# Nanobody variants against an actinomycete methylated-DNA--protein-cysteine methyltransferase

The target was a methylated-DNA--protein-cysteine methyltransferase from Actinomycetes, or possibly one domain of it. The site comprised a helical stretch near its C-terminus, where glutamates border a hydrophobic face, together with neighboring loops.

Target sequence: MHGDDGDGPPSTVDPSRPRDVSPTRPGRRHAAVPTRLGDLVVVADGEAIAGLYFPHHWTDPDPARWGEVVDPADPVIARAAAEVTAYLEGELTAFTVPVTLDGTAFQQRVWAILLDIPYAETTTYGTIARTFGNPGLAQEVGQAVGANPVSMIVPCHRVVGSDGRLTGYAGGLERKAYLLALEEFVAGCSLVDPR

Starting nanobody sequence: EVQLVESGGGLVQPGGSLRLSCAASGFTFSRSIMGWFRQAPGQEREFVAAIISRSGYTMYSDSAEGRFTISRDNAKNTVYLQMNSLKPEDTGVYFCARQDIFRREPGPDVWGQGTQVTVSS

The two are predicted to dock like this:
């Protein structure tokens, strides 16, 4: 429906939405950031990252929710891009850029658990389900893990099957395998056999 | 010099089994993701299975799941693909592939010459 009441271009203020007079906070906006894992879409909201998506991200994130395109030099996006680049080079093991995660209460609880998984460690869907007191929730946990809006920074790639099989990753299983291999190599680098 | 050498292909009847081997040399095996891909005539090369050499975590295509098992022996720098319950649609050339985690381009960067697998009655 064209019936949103704004006549103007997307930059026109919608008169039905009150303009707050609080200190200015940057709105939602996004940029493409090239990496060795492809050109990522990085979405910032205020001072936090709200989205980080791979090319052909299989959860099919809605671009209408990303805000305006901005220059990657945006301070929040540039900070996230620098940390992602350092992470992919094996030079950063803990992200410091803040995230803001939009989702159901269950999703947000799962994602909070993901944020606590240490670098180069993994857990299973069943183990996460047990933190809810119900190991029967493993499928629902898997769905929440797969719905993670901020790849890598919220480390859903660190959740694996109990049998050692990699399952489900919105950026594809190849990228999941890459991230796991990177982390375990970096963590073991000072102890690596000369072989 | 980085080399991958496949062996173990052959002709087999439907329902049969084969075990492919891929001997690797010239690189640090433990910093690699090793994989198997296959290509039928006139088709694009398709993913079959992969294993993270250090940890042993595995992944499989839908068509391989439940029938094929990838494994490795780090002491021998060798990756295996055990293929069971083979079907005619599994026919093709099977390639071993390596992805080095620190190369700049994504995906496999070294390929073997391939070994032919033919499943026919």
């Amino acid at each position: 429906m064209h019936g949103d009441d704004g006549d103007g271009p997307p930059s026109t203020v919608d008169p039905s939405r009150p303009r707050d007079v609080s200190p200015t906070r940057p709105g939602r906006r996004h940029a493409a950031v090239p990496t060795r894992l492809g050109d990522l879409v990085v979405v910032a909201d205020g001072e936090a990252i709200a989205g980080l998506y791979f090319p052909h991200h299989w959860t099919d994130p809605d671009p209408a929710r990303w805000g305006e395109v901005v220059d990657p030099a945006d301070p929040v996006i540039a900070r996230a891009a620098a940390e992602v680049t350092a992470y992919l080079e094996g030079e950063l093991t803990a992200f410091t850029v803040p995230v803001t995660l939009d989702g159901t209460a269950f999703q947000q609880r799962v994602w909070a658990i993901l944020l606590d998984i240490p670098y180069a460690e993994t857990t299973t869907y069943g183990t996460i389900a047990r933190t809810f007191g119900n190991p029967g929730l493993a499928q629902e946990v898997g769905q929440a893990v797969g719905a993670n809006p901020v790849s890598m920074i919220v480390p859903c790639h660190r959740v694996v099957g109990s049998d050692g099989r990699l399952t489900g990753y919105a950026g594809g299983l190849e990228r999941k395998a890459y991230l796991l291999a990177l982390e375990e190599f970096v963590a073991g680098c000072s102890l690596v056999d000369p072989r | 010099e980085v080399q991958l050498v496949e062996s173990g292909g052959g002709l087999v009847q439907p329902g049969g089994s084969l075990r492919l081997s891929c001997a690797a040399s010239g690189f640090t095996f433990s910093r690699s993701i090793m994989g198997w891909f296959r290509q039928a005539p006139g088709q694009e090369r398709e993913f079959v299975a992969a294993i993270i050499s250090r940890s042993g975590y595995t992944m499989y295509s839908d068509s391989a799941e439940g029938r094929f098992t990838i494994s490795r022996d780090n002491a021998k720098n060798t990756v295996y693909l055990q293929m069971n319950s083979l079907k005619p649609e599994d026919t093709g050339v099977y390639f071993c592939a390596r992805q080095d985690i620190f190369r700049r381009e994504p995906g496999p960067d070294v390929w073997g010459q391939g070994t032919q697998v033919t499943v026919s009655s």

All complexes were modeled, and all outcomes were predicted from them rather than measured. Residues are numbered sequentially along each chain, not by an antibody scheme, and every edit was made in the nanobody.

In the starting model, nanobody Ile33 (CDR1), Ile52 and Met59 (CDR2), and Ile101 and Phe102 (CDR3) lay along the target helix spanning Leu173 to Phe185. Nanobody Tyr57 and Thr58 met the target loop around Gly164. Nanobody Ser55 hydrogen-bonded to target Glu184, and framework Glu65 formed a salt bridge with target Arg165.

## 1. Tyr57Phe

Tyr57Phe was predicted to diminish binding relative to the starting design. The CDR2 tyrosine had hydrogen-bonded to target Thr122 while resting against Thr122, Val160, Gly164 and Leu166. Phenylalanine lacks the hydroxyl, which may account for the decline, but the candidate could not be placed reliably enough to assign new contacts.

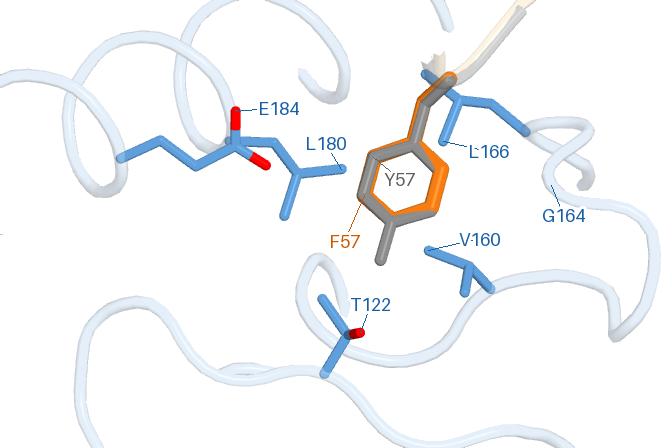
Tyr57Phe is shown with the old side chain in gray, the new one in orange and target residues, including Thr122, Val160 and Leu166, in blue. The close-ups each come from a single predicted structure, whose polar contacts are dashed; only those that persist from model to model count as bonds in the text.

## 2. Arg31Gly + Arg54Lys + Arg103Ala

Arg31Gly + Arg54Lys + Arg103Ala outperformed the starting design in silico and became the best design so far. In CDR1, Gly31 only grazed target Phe185, against which the arginine had rested. In CDR2, Lys54 kept the contact with target Glu184 and added hydrogen bonding through both residues' backbones. In CDR3, Arg103 had scarcely reached target Arg36, whereas the Ala103 backbone hydrogen-bonded to it. The new bonds, or less positive charge near Arg36, may have helped, although no edit was isolated.

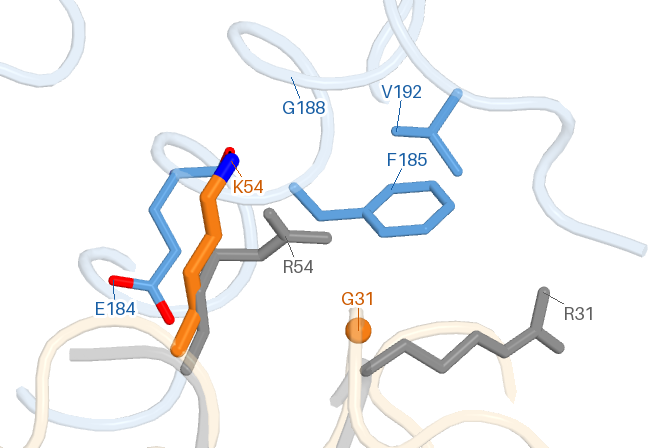
Arg54Lys and Arg31Gly are shown with target Glu184, Phe185, Gly188 and Val192.

## 3. Tyr57Arg

With Tyr57Arg, the nanobody was predicted to bind far more weakly than the best design so far. No dependable binding arrangement emerged. A flexible, charged chain is plausibly a poor substitute for a flat ring beside the hydrophobic Val160 and Leu166 of the target.

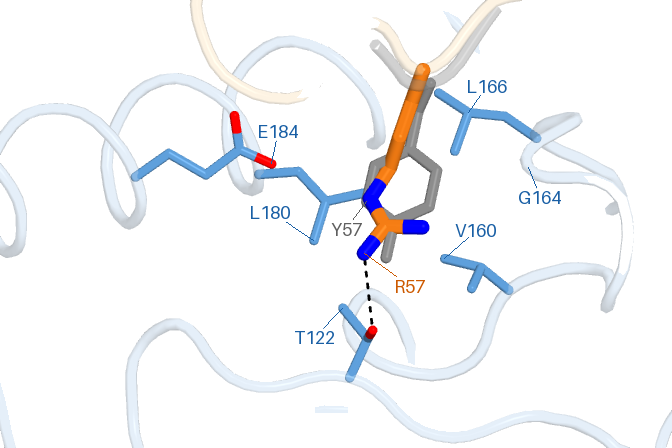
Tyr57Arg is shown near target Thr122, Val160, Leu166 and Glu184.

## 4. Tyr57Gln

Tyr57Gln underperformed the best design so far in silico. Glutamine still touched target Gly164 and Leu166 but lost the tyrosine's contacts with Thr122 and Val160. Nanobody Lys54 also lost its hydrogen bond to the backbone of target Glu184. A polar group without the ring appeared insufficient here.

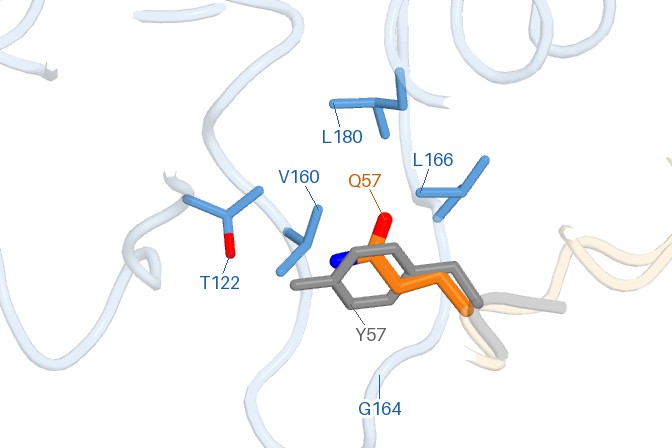
Tyr57Gln appears beside target Thr122, Val160, Gly164 and Leu166.

## 5. Gln99Trp

Gln99Trp was predicted to boost binding and was carried forward. The CDR3 glutamine had made only marginal contact with target Tyr178, whereas tryptophan lay against target Glu174 and hydrogen-bonded to it. An indole offers both a broad surface and an NH donor suited to a carboxylate. These gains apparently outweighed the loss of the bond between the nanobody's Ala103 backbone and target Arg36.

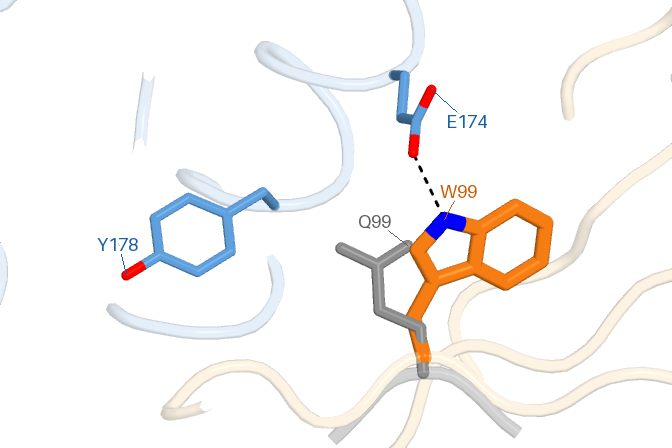
Gln99Trp is shown with target Glu174 and Tyr178.

## 6. Ile52Leu + Met59Ile + Ile101Arg

Ile52Leu + Met59Ile + Ile101Arg was predicted to diminish binding sharply. All three original residues had covered the target helix: Ile52 at Ala177, Leu180 and Ala181, Met59 around Leu173, and Ile101 at Tyr178, Ala181, Leu182 and Phe185. A charge on this hydrophobic face is a plausible liability, but the candidate's placement was uncertain and the two changes of shape may also have mattered.

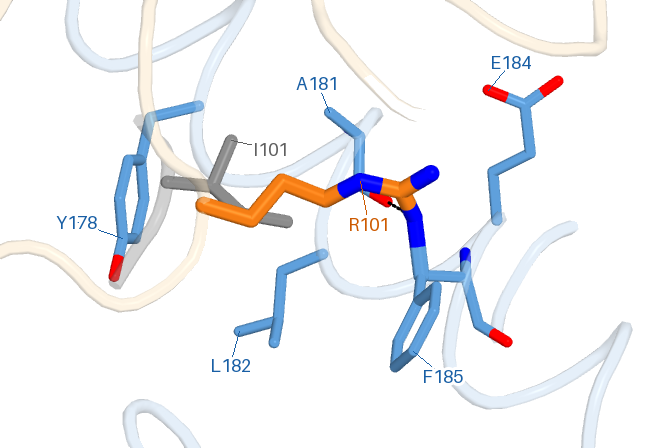
Ile101Arg is shown among target Tyr178, Ala181, Leu182 and Phe185.

## 7. Ile101Tyr

The Ile101Tyr candidate was predicted to bind much more weakly than the best design so far. Tyrosine retained the backbone hydrogen bond and packing with target Tyr178 but lost Ala181, Leu182 and Phe185. This suggested that compact, branched isoleucine fitted between the helix side chains in a way that a long, rigid ring could not.

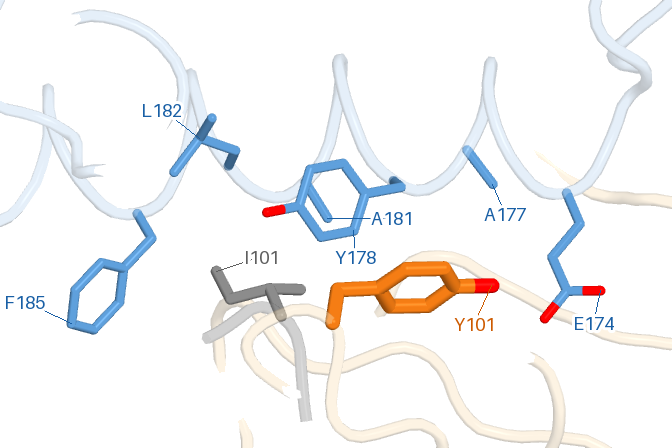
Ile101Tyr appears with target Tyr178, Ala181, Leu182 and Phe185.

## 8. Tyr57Arg

Tyr57Arg, now in the design carrying Trp99, again underperformed by a wide margin in silico. Arginine hydrogen-bonded to target Thr122, touched Thr122 and Leu166, and formed a salt bridge with Glu184, but it lost Val160 and Gly164. The added charge pair seemingly could not compensate for the ring's fit against the loop.

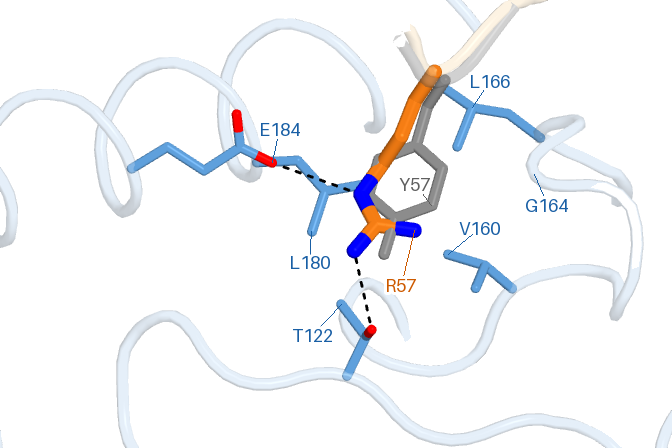
Tyr57Arg is drawn with target Thr122, Val160, Gly164, Leu166 and Glu184.

## 9. Phe102Ile

Phe102Ile was predicted to diminish binding. The CDR3 phenylalanine had contacted target Glu89, Leu182 and Phe185, with its backbone hydrogen-bonded to Arg36. Isoleucine kept only Phe185. Both side chains are hydrophobic, so the ring's greater reach probably made the difference.

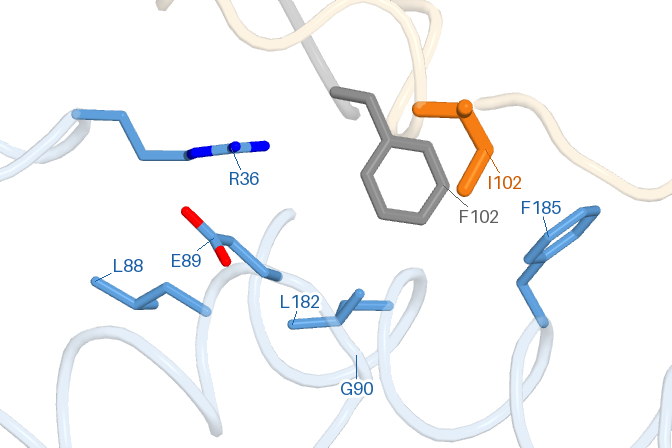
Phe102Ile is shown near target Arg36, Glu89, Leu182 and Phe185.

## 10. Tyr57Gln

Repeated with Trp99 present, Tyr57Gln was predicted to bind far more weakly than the best design so far. Glutamine reached target Val160, Gly164 and Leu166, and nanobody Ile33 gained contact with target Tyr178. However, both the hydrogen bond and the packing at target Thr122 were lost, consistent with glutamine being too small to span the tyrosine's site.

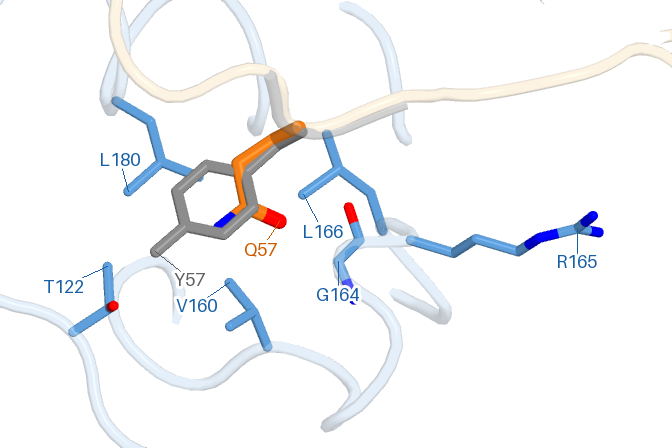
Tyr57Gln is drawn beside target Thr122, Val160, Gly164 and Leu166.

## 11. Thr58Arg

Thr58Arg left predicted binding essentially unchanged and was not retained. This CDR2 position bonded to target Gly164 and Leu166 from backbone to backbone, an arrangement that arginine preserved and that may explain the tolerance. A new hydrogen bond to the backbone of target Asp163, and contact between nanobody Ile33 and target Tyr178, brought no evident benefit.

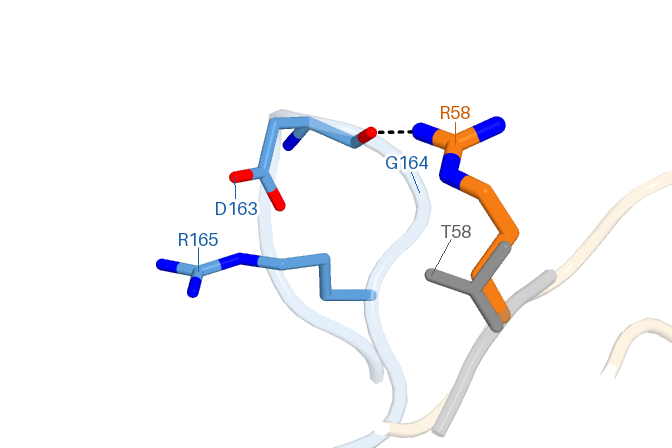
Thr58Arg is shown with target Asp163, Gly164 and Arg165.

## 12. Ser30Arg + Lys54Arg + Trp99Glu

Ser30Arg + Lys54Arg + Trp99Glu underperformed in silico. Arg30 reached target Phe185 from a previously unengaged CDR1 position, and Arg54 stayed against target Glu184 with a backbone hydrogen bond. Glu99 gave up the tryptophan's interactions with target Glu174 and formed a salt bridge with Arg36.

Elsewhere, backbone bonding to target Arg36 shifted from nanobody Phe102 to Ala103 and Glu105, and nanobody Met59 lost target Ala177. Removing the tryptophan was a likely cost, given candidate 5, but the edits were not separated.

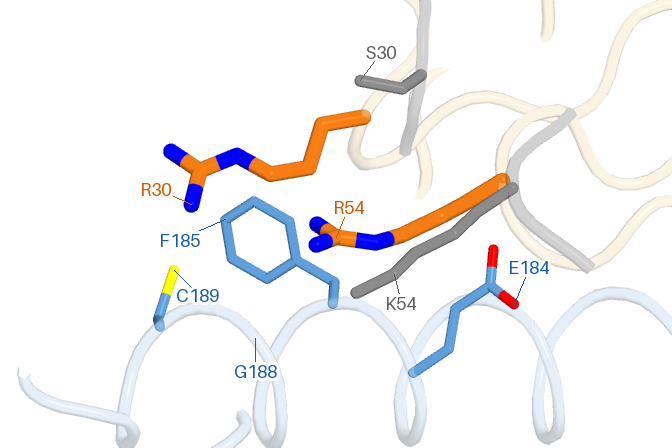
Lys54Arg and Ser30Arg appear with target Glu184, Phe185, Gly188 and Cys189.

## 13. Met59Asp

Met59Asp was predicted to diminish binding greatly. Methionine had stretched across target Leu166, Leu173, Glu174 and Ala177, whereas aspartate reached only Leu173. Besides covering less surface, the short carboxylate was probably ill suited to a position among leucines and near an acidic residue.

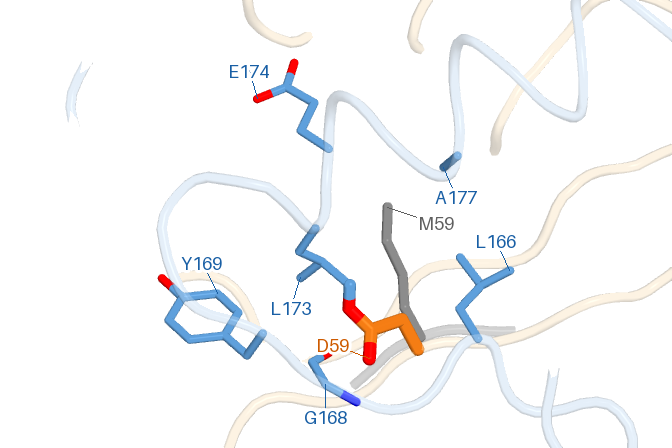
Met59Asp is shown among target Leu166, Leu173, Glu174 and Ala177.

## 14. Tyr57Asn + Met59Thr + Ile101Leu

The Tyr57Asn + Met59Thr + Ile101Leu candidate underperformed severely in silico. Asn57 hydrogen-bonded to the backbone of target Gly164 but lost Thr122 and Val160. Thr59 no longer reached target Glu174 or Ala177. Leu101 gained a backbone hydrogen bond to target Arg36 but lost Leu182. Packing thus thinned at every edited position, and the decline could not be assigned to any one of them.

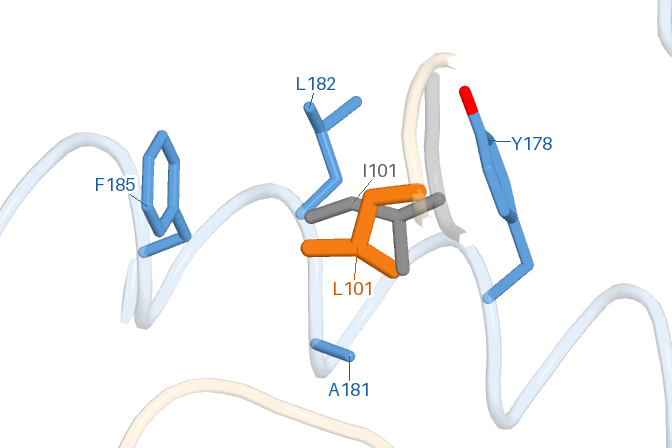
Ile101Leu is drawn with target Tyr178, Ala181, Leu182 and Phe185.

## 15. Tyr57Thr

With Tyr57Thr, the nanobody was predicted to bind much more weakly. Its position on the target was unresolved, leaving the new contacts unknown. Threonine has a hydroxyl, but holds it close to the backbone and presumably cannot match the tyrosine's reach to target Thr122.

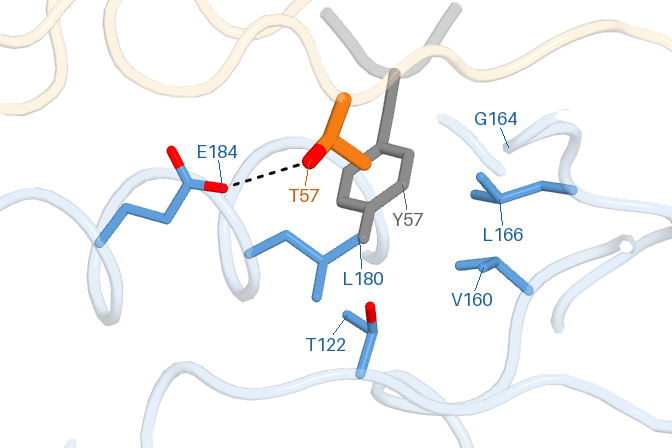
Tyr57Thr appears near target Thr122, Val160, Gly164 and Leu166.

## 16. Pro106Phe

The Pro106Phe candidate was predicted to bind more tightly and became the best design so far. Proline at this CDR3 position had made no persistent contact, whereas phenylalanine settled against target Leu37, Glu174, Arg175 and Tyr178. The ring probably helped by covering a further patch formed by leucine, tyrosine and the aliphatic portions of the charged side chains.

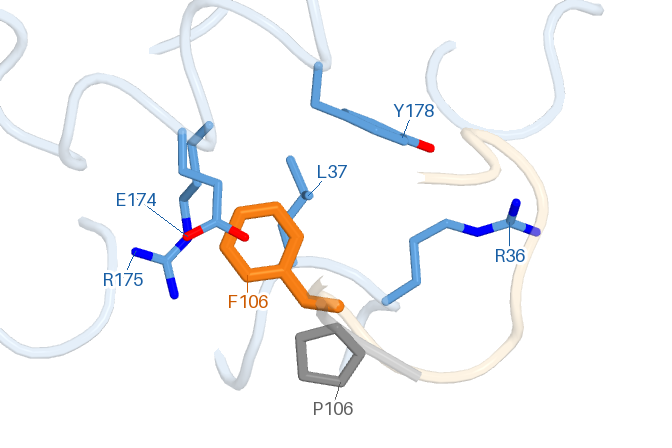
Pro106Phe is shown with target Leu37, Glu174, Arg175 and Tyr178.

## 17. Ile52Thr + Tyr57Phe + Gly107Ile

Ile52Thr + Tyr57Phe + Gly107Ile was predicted to diminish binding steeply. The smaller Thr52 kept target Ala177 and Ala181 but lost Leu180. Phe57 preserved the tyrosine's packing and added target Leu180, but lacked the hydrogen bond to Thr122. In CDR3, Gly107 had brushed target Glu174, while Ile107 found no lasting partner.

Nanobody Met59, Ile101 and Phe106 also lost target Ala177, Leu182 and Leu37, respectively, although the Lys54 backbone gained a bond to target Glu184. Together, the edits appeared to loosen packing across the interface.

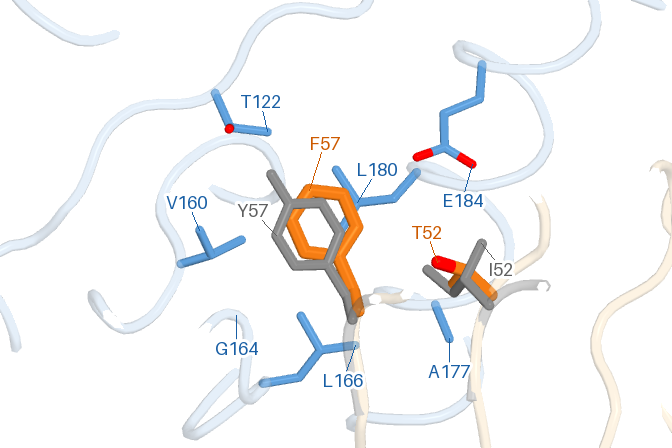
Tyr57Phe and Ile52Thr are shown with target Thr122, Leu166, Ala177 and Leu180.

## 18. Ile52Arg + Phe102Asp + Phe106Tyr

Ile52Arg + Phe102Asp + Phe106Tyr greatly underperformed the best design so far in silico, and no trustworthy complex was obtained. Charges replaced the hydrophobic groups that had met target Ala177, Leu180 and Ala181 (from Ile52) and Glu89, Leu182 and Phe185 (from Phe102), which could explain the result. The effect of the added hydroxyl at nanobody position 106 remained unknown.

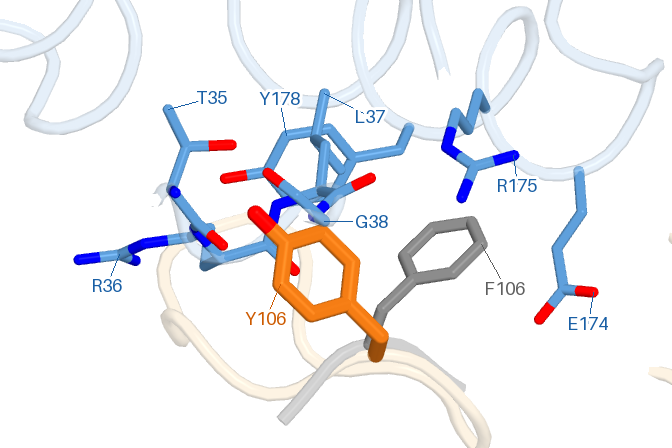
Phe106Tyr, laid onto the earlier design's pose, is shown with target Leu37, Glu174, Arg175 and Tyr178.

## The resulting design and the target's preferences

Candidate 16 was the best design overall, carrying Arg31Gly + Arg54Lys + Gln99Trp + Arg103Ala + Pro106Phe. It was predicted to bind far more tightly than the starting design, and its interface was modeled with confidence.

Final nanobody sequence: EVQLVESGGGLVQPGGSLRLSCAASGFTFSGSIMGWFRQAPGQEREFVAAIISKSGYTMYSDSAEGRFTISRDNAKNTVYLQMNSLKPEDTGVYFCARWDIFAREFGPDVWGQGTQVTVSS

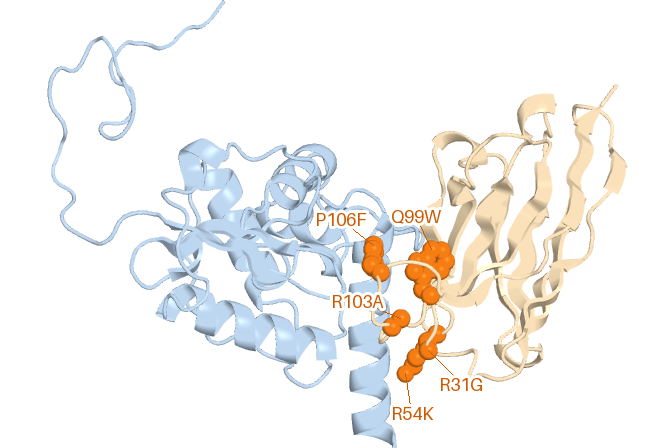
The whole final complex is shown with the target in pale blue, the nanobody in pale orange and the side chains that differ from the start as orange spheres.

The predictions favored a closely fitted hydrophobic surface against the target helix, supplied by nanobody Ile33, Ile52, Met59, Ile101 and Phe102. Single edits supported a long nonpolar chain at 59, a compact aliphatic one at 101 and an aromatic ring at 102. Ile52 was changed only in combinations, and Ile33 was untested. Aromatic residues were also favored at CDR3 positions that had made little or no contact, with Trp99 hydrogen-bonding to target Glu174 and Phe106 lying between target Leu37 and the helix.

At the target loops, the predictions preferred nanobody Tyr57 to every replacement tried, probably because it combined ring packing with a hydrogen bond to target Thr122. Nanobody position 58 bonded through its backbone and tolerated arginine. Nanobody Ser55 and Glu65, never varied, provided polar links to target Glu184 and Arg165, while Gly31, Lys54 and Ala103 were favored only as a set.

The predictions argued against replacing Tyr57, shortening or charging the hydrophobic residues that face the helix, and placing a bulky tyrosine at 101. New salt bridges or hydrogen bonds did not rescue the candidates that gave up this packing.